Q: The target is an SH3 domain-containing protein from Enterobacterales, possibly just one domain of it: MRLILFLSFLVSSFLSWGECSDINISAEQKQSLNSTAESNYIVKYKSRVYFYSAPDEMCRIKNIFIIKNDVVSIYAEYKGFSSVMFFRKNGDPVSGWIHSDSIEPIGTGVGPKE

The starting nanobody, numbered sequentially along its chain, is: QVQLVESGGGSVQAGGSLRLSCAASGSTSSISTYGWFRQAPGKEREGVAALFARFNNTYYANSVKGRFTVSLDNAKNTVYLQMNSLKPEDTALYYCAATTGFVWSFSRLSDYAYWGQGTQVTVSA

The two are predicted to dock like this:
């Protein structure tokens, strides 16, 4: 009887064919939410910054990227990735994950720096 | 998993108003984006409006801007579509949609993983 329950668990483990979807669901449960009112960040990397469908290197979306000086809004962070929104030139939003180290805050979320 | 149930459809005269509701249940905290879509007879399903729940932003198709408003009640996990100044060309089956993942375009059907059954809106001249 207990071996049957153990086999059910193993079968569930082998059903990770939608790995990026599963990774994203897990990340959504564990991510560190951005709690500040100010969430605007700027891309500091000189190379292309790709979007990911989940916070994992295997989940890079082909040909979807932003470049230095592009501005994003940050929602959350998980394992070195930031969940962000980016507005395309036509105004359409794009939402996904990018490497956290590719961006830096535009402002600190406080008043003018003296 | 997420389940979506629309309600609030019906018949109205041109110039009238309706409010559609979309009750979400299941893993609703994971939803990044809600979308409203519609399909008129003989036409392709098209994007109407979207709400990016994580960023509290809304977007609208040009044909409905200024007439339709999407909003979210987080306490009830319910998304609304307020439709004002309705026209006969707004007659369609209206669908609620949602996703937890990547969104390339607010109006692209393939970006939305979860769909409601649809609610009929009929606008008579």
């Amino acid at each position: 009887m207990r071996l049957i329950l153990f086999l059910s668990f193993l079968v569930s483990s082998f059903l990770s064919w939608g790995e990026c979807s599963d990774i994203n669901i897990s990340a959504e449960q564990k991510q560190s939410l951005n709690s500040t009112a100010e969430s605007n960040y700027i891309v500091k990397y000189k190379s292309r910054v790709y979007f990911y469908s989940a916070p994992d290197e295997m989940c890079r979306i082909k040909n979807i990227f932003i470049i230095k000086n592009d501005v994003v809004s940050i929602y959350a962070e998980y394992k070195g990735f930031s969940s962000v929104m980016f507005f395309r030139k036509n105004g359409d939003p794009v939402s996904g994950w990018i490497h956290s180290d590719s961006i830096e805050p535009i402002g600190t979320g406080v008043g003018p720096k003296e | 998993q997420v389940q979506l149930v629309e309600s609030g459809g019906g018949s109205v005269q041109a110039g009238g108003s309706l409010r559609l509701s979309c009750a979400a249940s299941g893993s609703t905290s994971s939803i990044s984006t809600y979308g409203w879509f519609r399909q008129a007879p003989g036409k392709e399903r098209e994007g109407v409006a979207a709400l990016f729940a994580r960023f509290n932003n809304t977007y609208y198709a040009n044909s409905v801007k200024g007439r339709f408003t999407v909003s979210l009640d987080n306490a009830k996990n319910t998304v609304y579509l307020q439709m004002n100044s309705l026209k006969p060309e707004d007659t369609a089956l209206y669908y609620c949609a949602a996703t937890t993942g990547f969104v390339w375009s607010f109006s692209r059907l393939s970006d939305y993983a979860y769909w409601g059954q649809g609610t009929q809106v009929t606008v008579s001249a």

A: All structures and binding effects here are computational predictions, with no experimental measurements behind them.

Q: Tell me plainly whether the binder swap F55L in CDR2 helps or harms binding.

A: It is predicted to harm. Phe55 lies against the target's Tyr75, Val84 and Met85, and with leucine the binder finds no reliable pose. A smaller, nonaromatic side chain probably covers this hydrophobic patch less well.

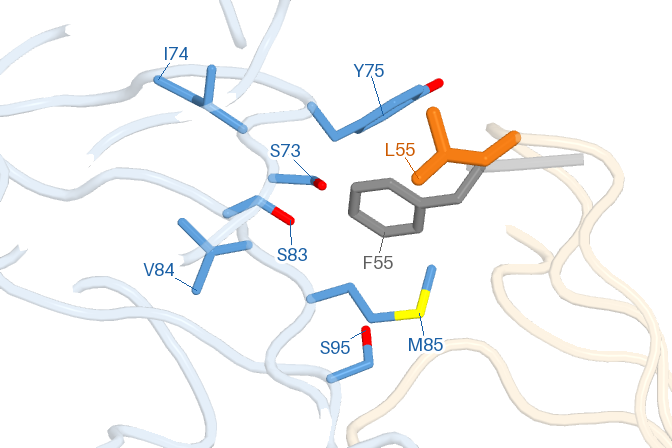
F55L overlaid on the parent pose near target Tyr75, Val84 and Met85, with the old side chain gray, the new one orange and target residues blue. Here and below, any dashes link polar atoms that lie close in one sampled model; only those that persist from model to model count as bonds in the text.

Q: Would Y59W, also in CDR2, hurt how the binder sticks?

A: Yes, it's predicted to hurt. Tyr59 rests on the target's Phe87 and Pro93, while the tryptophan design has no dependable placement. The larger ring may not fit there.

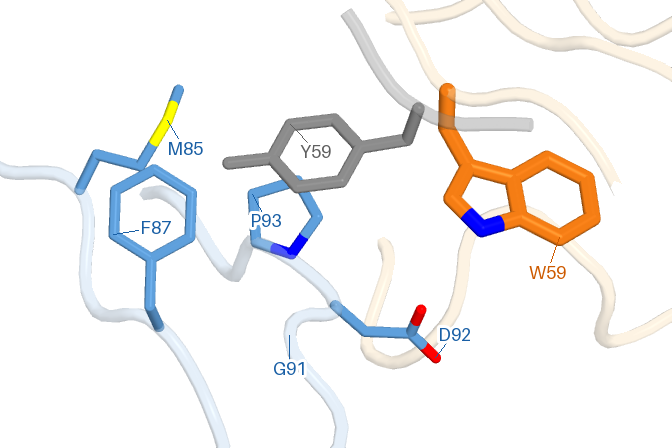
Y59W beside target Phe87 and Pro93.

Q: Does the T100E design, changed in CDR3, bind more tightly than the parent sequence, the best so far?

A: No, predicted binding is weaker. Thr100 has a backbone hydrogen bond with the target's Asn24, and with glutamate the pose becomes uncertain. Glutamate could make the same backbone bond, so its charge may be the difficulty.

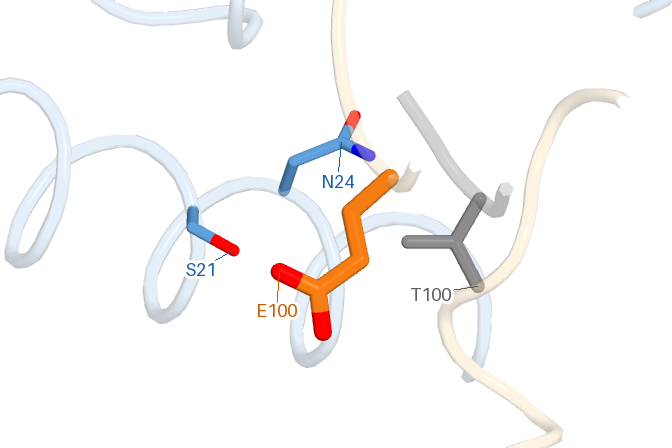
T100E beside target Ser21 and Asn24.

Q: Does Y59K bring about stronger binding?

A: No, modelled binding weakens, and no convincing pose emerges. Lysine replaces the ring lying on the target's Phe87 and Pro93 with a flexible, charged chain. Taken with the tryptophan result, this suggests a need for tyrosine's particular shape.

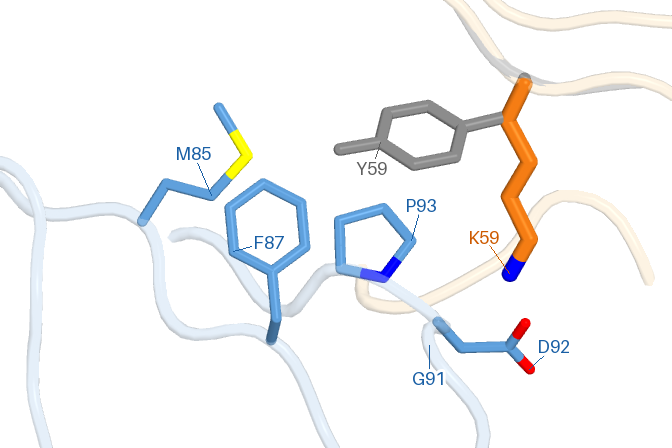
Y59K overlaid on the parent pose near target Phe87 and Pro93.

Q: Does R54Q in CDR2 help or harm?

A: It harms predicted binding. Arg54 forms a salt bridge with the target's Glu28, leans on Tyr75 and hydrogen-bonds to Ser83. Glutamine is shorter and cannot supply the positive charge, which may be why this design lacks a settled pose.

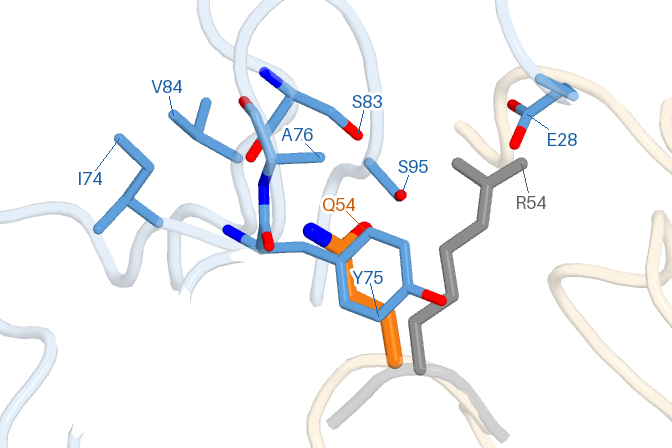
R54Q overlaid on the parent pose near target Glu28, Tyr75 and Ser83.

Q: Would F106Y in CDR3 hurt?

A: No, it should actually help, and this design becomes the parent sequence. Phe106 only grazes the target's Asp92, and Tyr106 makes no lasting contact. Elsewhere, the binder's Tyr59 gains packing and a hydrogen bond with Asp92, while Arg54 loses its bond to the target's Ser83. Any benefit seems indirect.

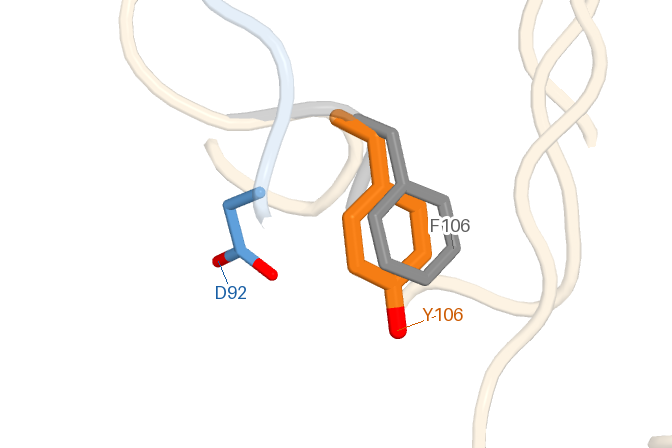
F106Y beside target Asp92.

Q: Does the V103A design, changed in CDR3, bind more tightly than the new parent sequence?

A: No, computed binding is far weaker, with no trustworthy pose. Val103 makes a backbone-to-backbone hydrogen bond with the target's Ser95. Alanine keeps those atoms, so the contact alone doesn't explain the drop. Branched valine may hold the loop in the extended shape that pairing needs.

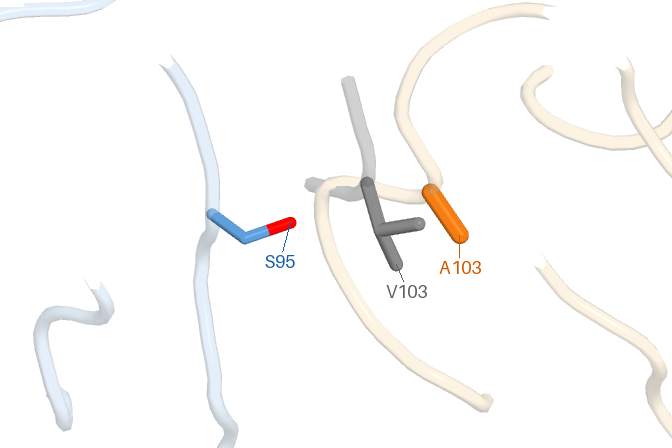
V103A beside target Ser95.

Q: Does N57D in CDR2 strengthen binding?

A: No, predicted binding weakens sharply. Asn57 sits against the target's Met85, and the aspartate design has no reliable placement. The two side chains are nearly the same size, which points to the cost of putting a negative charge on a hydrophobic surface.

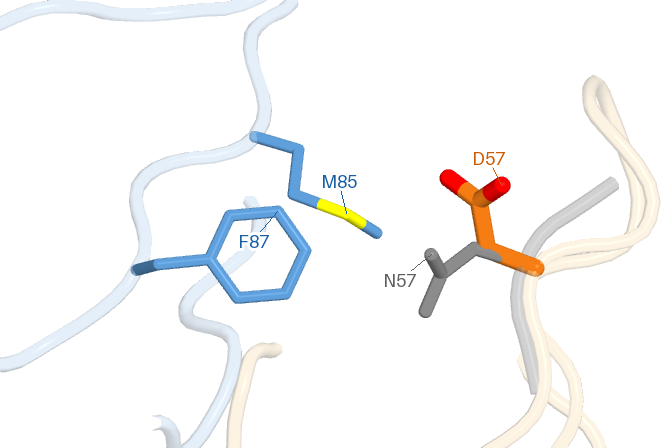
N57D overlaid on the parent pose near target Met85 and Phe87.

Q: Tell me whether W104V in CDR3 helps or harms.

A: It is expected to harm. Trp104 spans the target's Ile64, Arg88 and Val94. Valine packs only against Ile64, though it adds a backbone hydrogen bond with Arg88. The binder's Phe102 also loses touch with target Phe51, Ile64 and Val94, so the large ring probably supports its neighbor too.

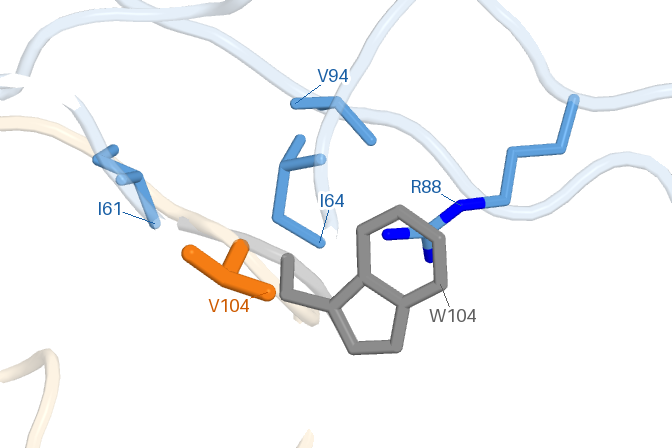
W104V beside target Ile64, Arg88 and Val94.

Q: Would F52R in CDR2 hurt how the binder sticks?

A: Yes, it's predicted to hurt badly. Phe52 covers the target's Met85, Pro93 and Ser95, whereas arginine leaves the pose unresolved. This largely nonpolar spot likely compensates poorly for burying a charge.

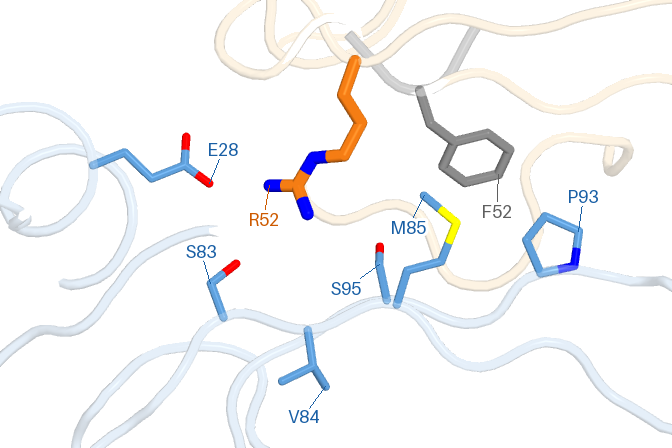
F52R beside target Met85, Pro93 and Ser95.

Q: Does the F102Y design, changed in CDR3, bind more tightly?

A: No, modelled binding is weaker. Phe102 nestles among the target's Phe51, Ser53, Ile61, Ile64 and Val94, and tyrosine keeps only Ser53 and Ile61. The binder's Val103 gains a backbone hydrogen bond to target Ser95, but Tyr59 stops packing against Asp92. The added hydroxyl seems to suit this mostly hydrophobic pocket poorly.

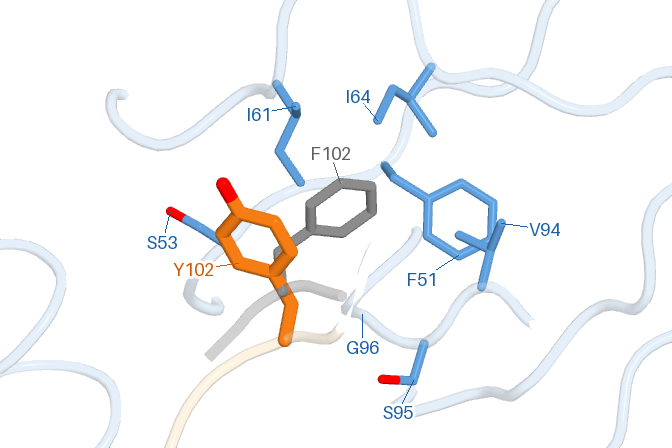
F102Y among target Phe51, Ser53, Ile61, Ile64 and Val94.

Q: Does T100W bring about stronger binding?

A: Yes, stronger binding is predicted, and the swap is carried forward. In the parent sequence, Thr100 just brushes the target's Asn24. Tryptophan reaches Cys20, Ser21 and Asn24 in the target's helical region, as well as Ser53. A broad, uncharged ring apparently covers surface that threonine leaves unused and glutamate doesn't suit.

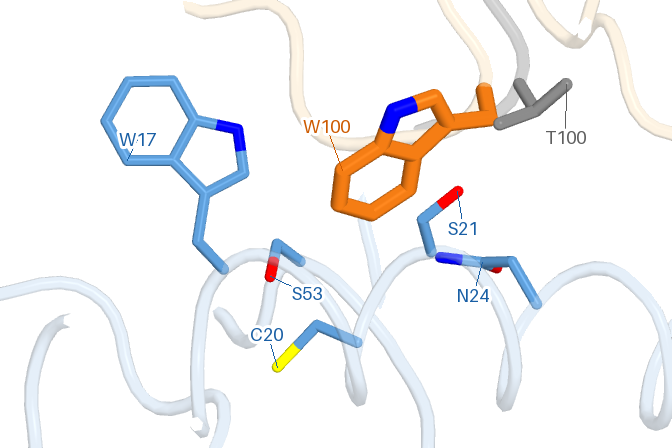
T100W beside target Cys20, Ser21, Asn24 and Ser53.

Q: Does F102I help or harm?

A: It harms predicted binding greatly. Isoleucine retains the target's Phe51, Ile61, Ile64 and Val94, losing only Ser53, and the binder's Trp100 gains a backbone hydrogen bond with Asn24. Such modest changes don't explain so large a fall. Since tyrosine also does worse, the pocket may need a ring that is both flat and nonpolar.

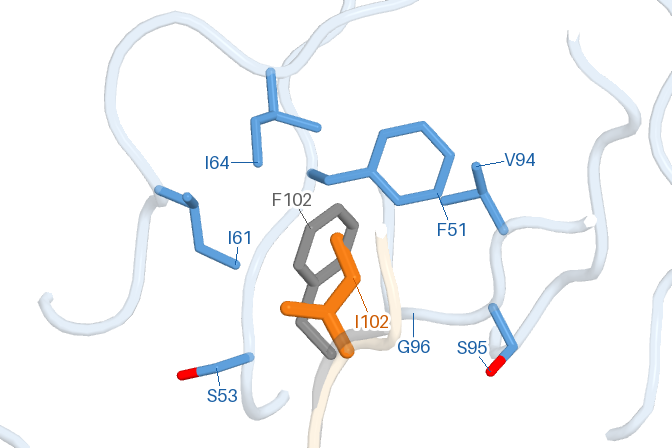
F102I among target Phe51, Ser53, Ile61, Ile64 and Val94.

Q: Would Y59G hurt?

A: Yes, it's expected to. Tyr59 now lies along the target's Gly91, Asp92 and Pro93 and hydrogen-bonds to Asp92. Glycine has no side chain and keeps no consistent contact. Tyrosine's mix of ring size and hydroxyl plausibly explains why it outdoes glycine, lysine and tryptophan alike.

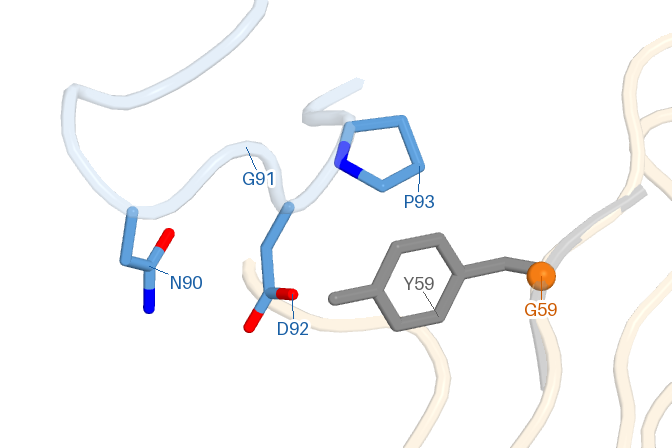
Y59G beside target Gly91, Asp92 and Pro93.

Q: Does the Y114T design, changed in CDR3, bind more tightly than the parent sequence?

A: No, computed binding is weaker. Tyr114 has only a glancing contact with the target's Ser21, and threonine has no steady one. However, the binder's Trp100 loses its packing against target Cys20 and Ser53, suggesting that Tyr114 helps hold it in position.

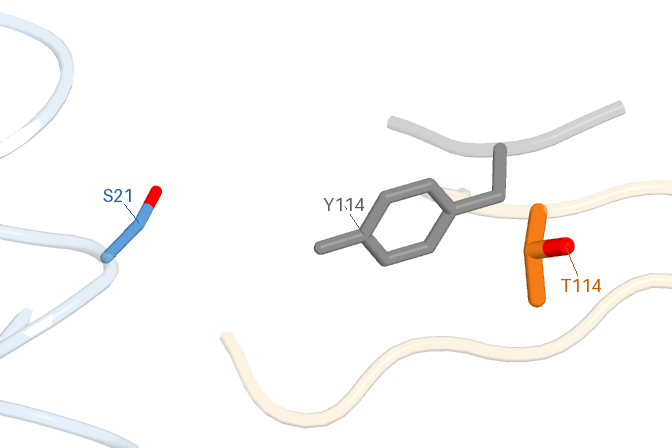
Y114T beside target Ser21.

Q: Does N57Y strengthen binding?

A: Yes, predicted binding is stronger, and the swap is kept. Asn57 touches only the target's Met85, while tyrosine extends across Met85, Phe87 and Pro93. The binder's Trp104 also gains a backbone hydrogen bond with target Arg88. A hydrophobic patch would account for both the gain with a ring and the loss with aspartate.

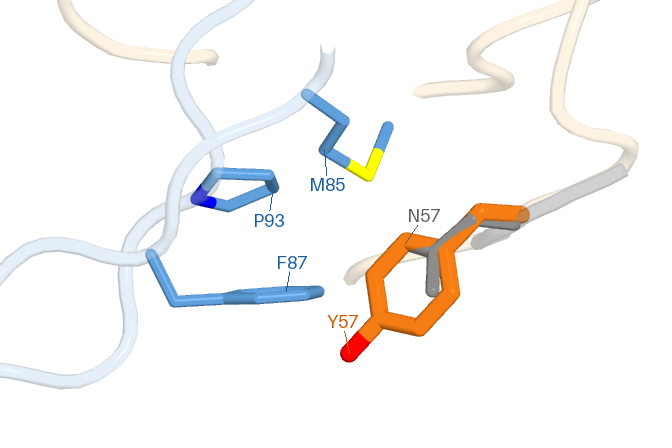
N57Y beside target Met85, Phe87 and Pro93.

Q: Which design is best overall?

A: The one combining F106Y, T100W and N57Y. It is predicted to bind far better than the start, with a confidently modelled interface.

Its sequence is: QVQLVESGGGSVQAGGSLRLSCAASGSTSSISTYGWFRQAPGKEREGVAALFARFNYTYYANSVKGRFTVSLDNAKNTVYLQMNSLKPEDTALYYCAATWGFVWSYSRLSDYAYWGQGTQVTVSA

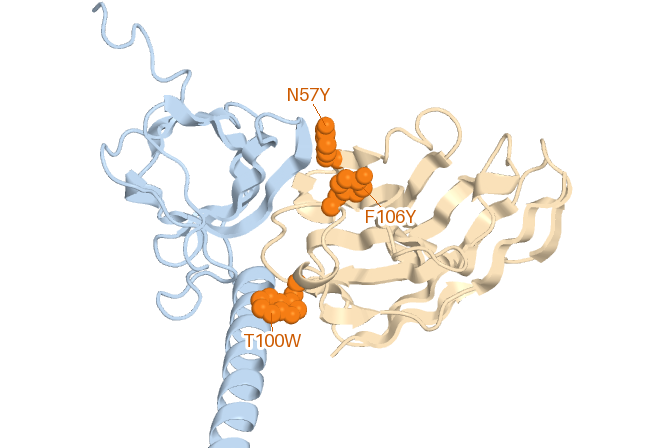
The whole final complex, with the target pale blue, the binder pale orange and the side chains that differ from the start as orange spheres.

Q: What does this target want from a binder?

A: The predictions favor aromatic side chains over its nonpolar surfaces, held in place by a few polar bonds. In CDR2, Phe52, Phe55 and Tyr57 surround the target's Met85, Tyr59 hydrogen-bonds to its Asp92, and Arg54 supplies a positive charge for its Glu28.

In CDR3, they favor Trp100 against the target's helical region, Phe102 in the pocket lined by Phe51, Ile61, Ile64 and Val94, and Trp104 across Ile64, Arg88 and Val94. Val103 pairs its backbone with the target's Ser95, while Tyr106 and Tyr114 seem to help indirectly.

They disfavor the charges tried at binder positions 52, 57, 59 and 100, removing the charge at 54, and shrinking the side chains at 55, 59, 102, 103, 104 or 114. Extra bulk needs to fit as well, since tryptophan at 59 and tyrosine at 102 both weaken predicted binding.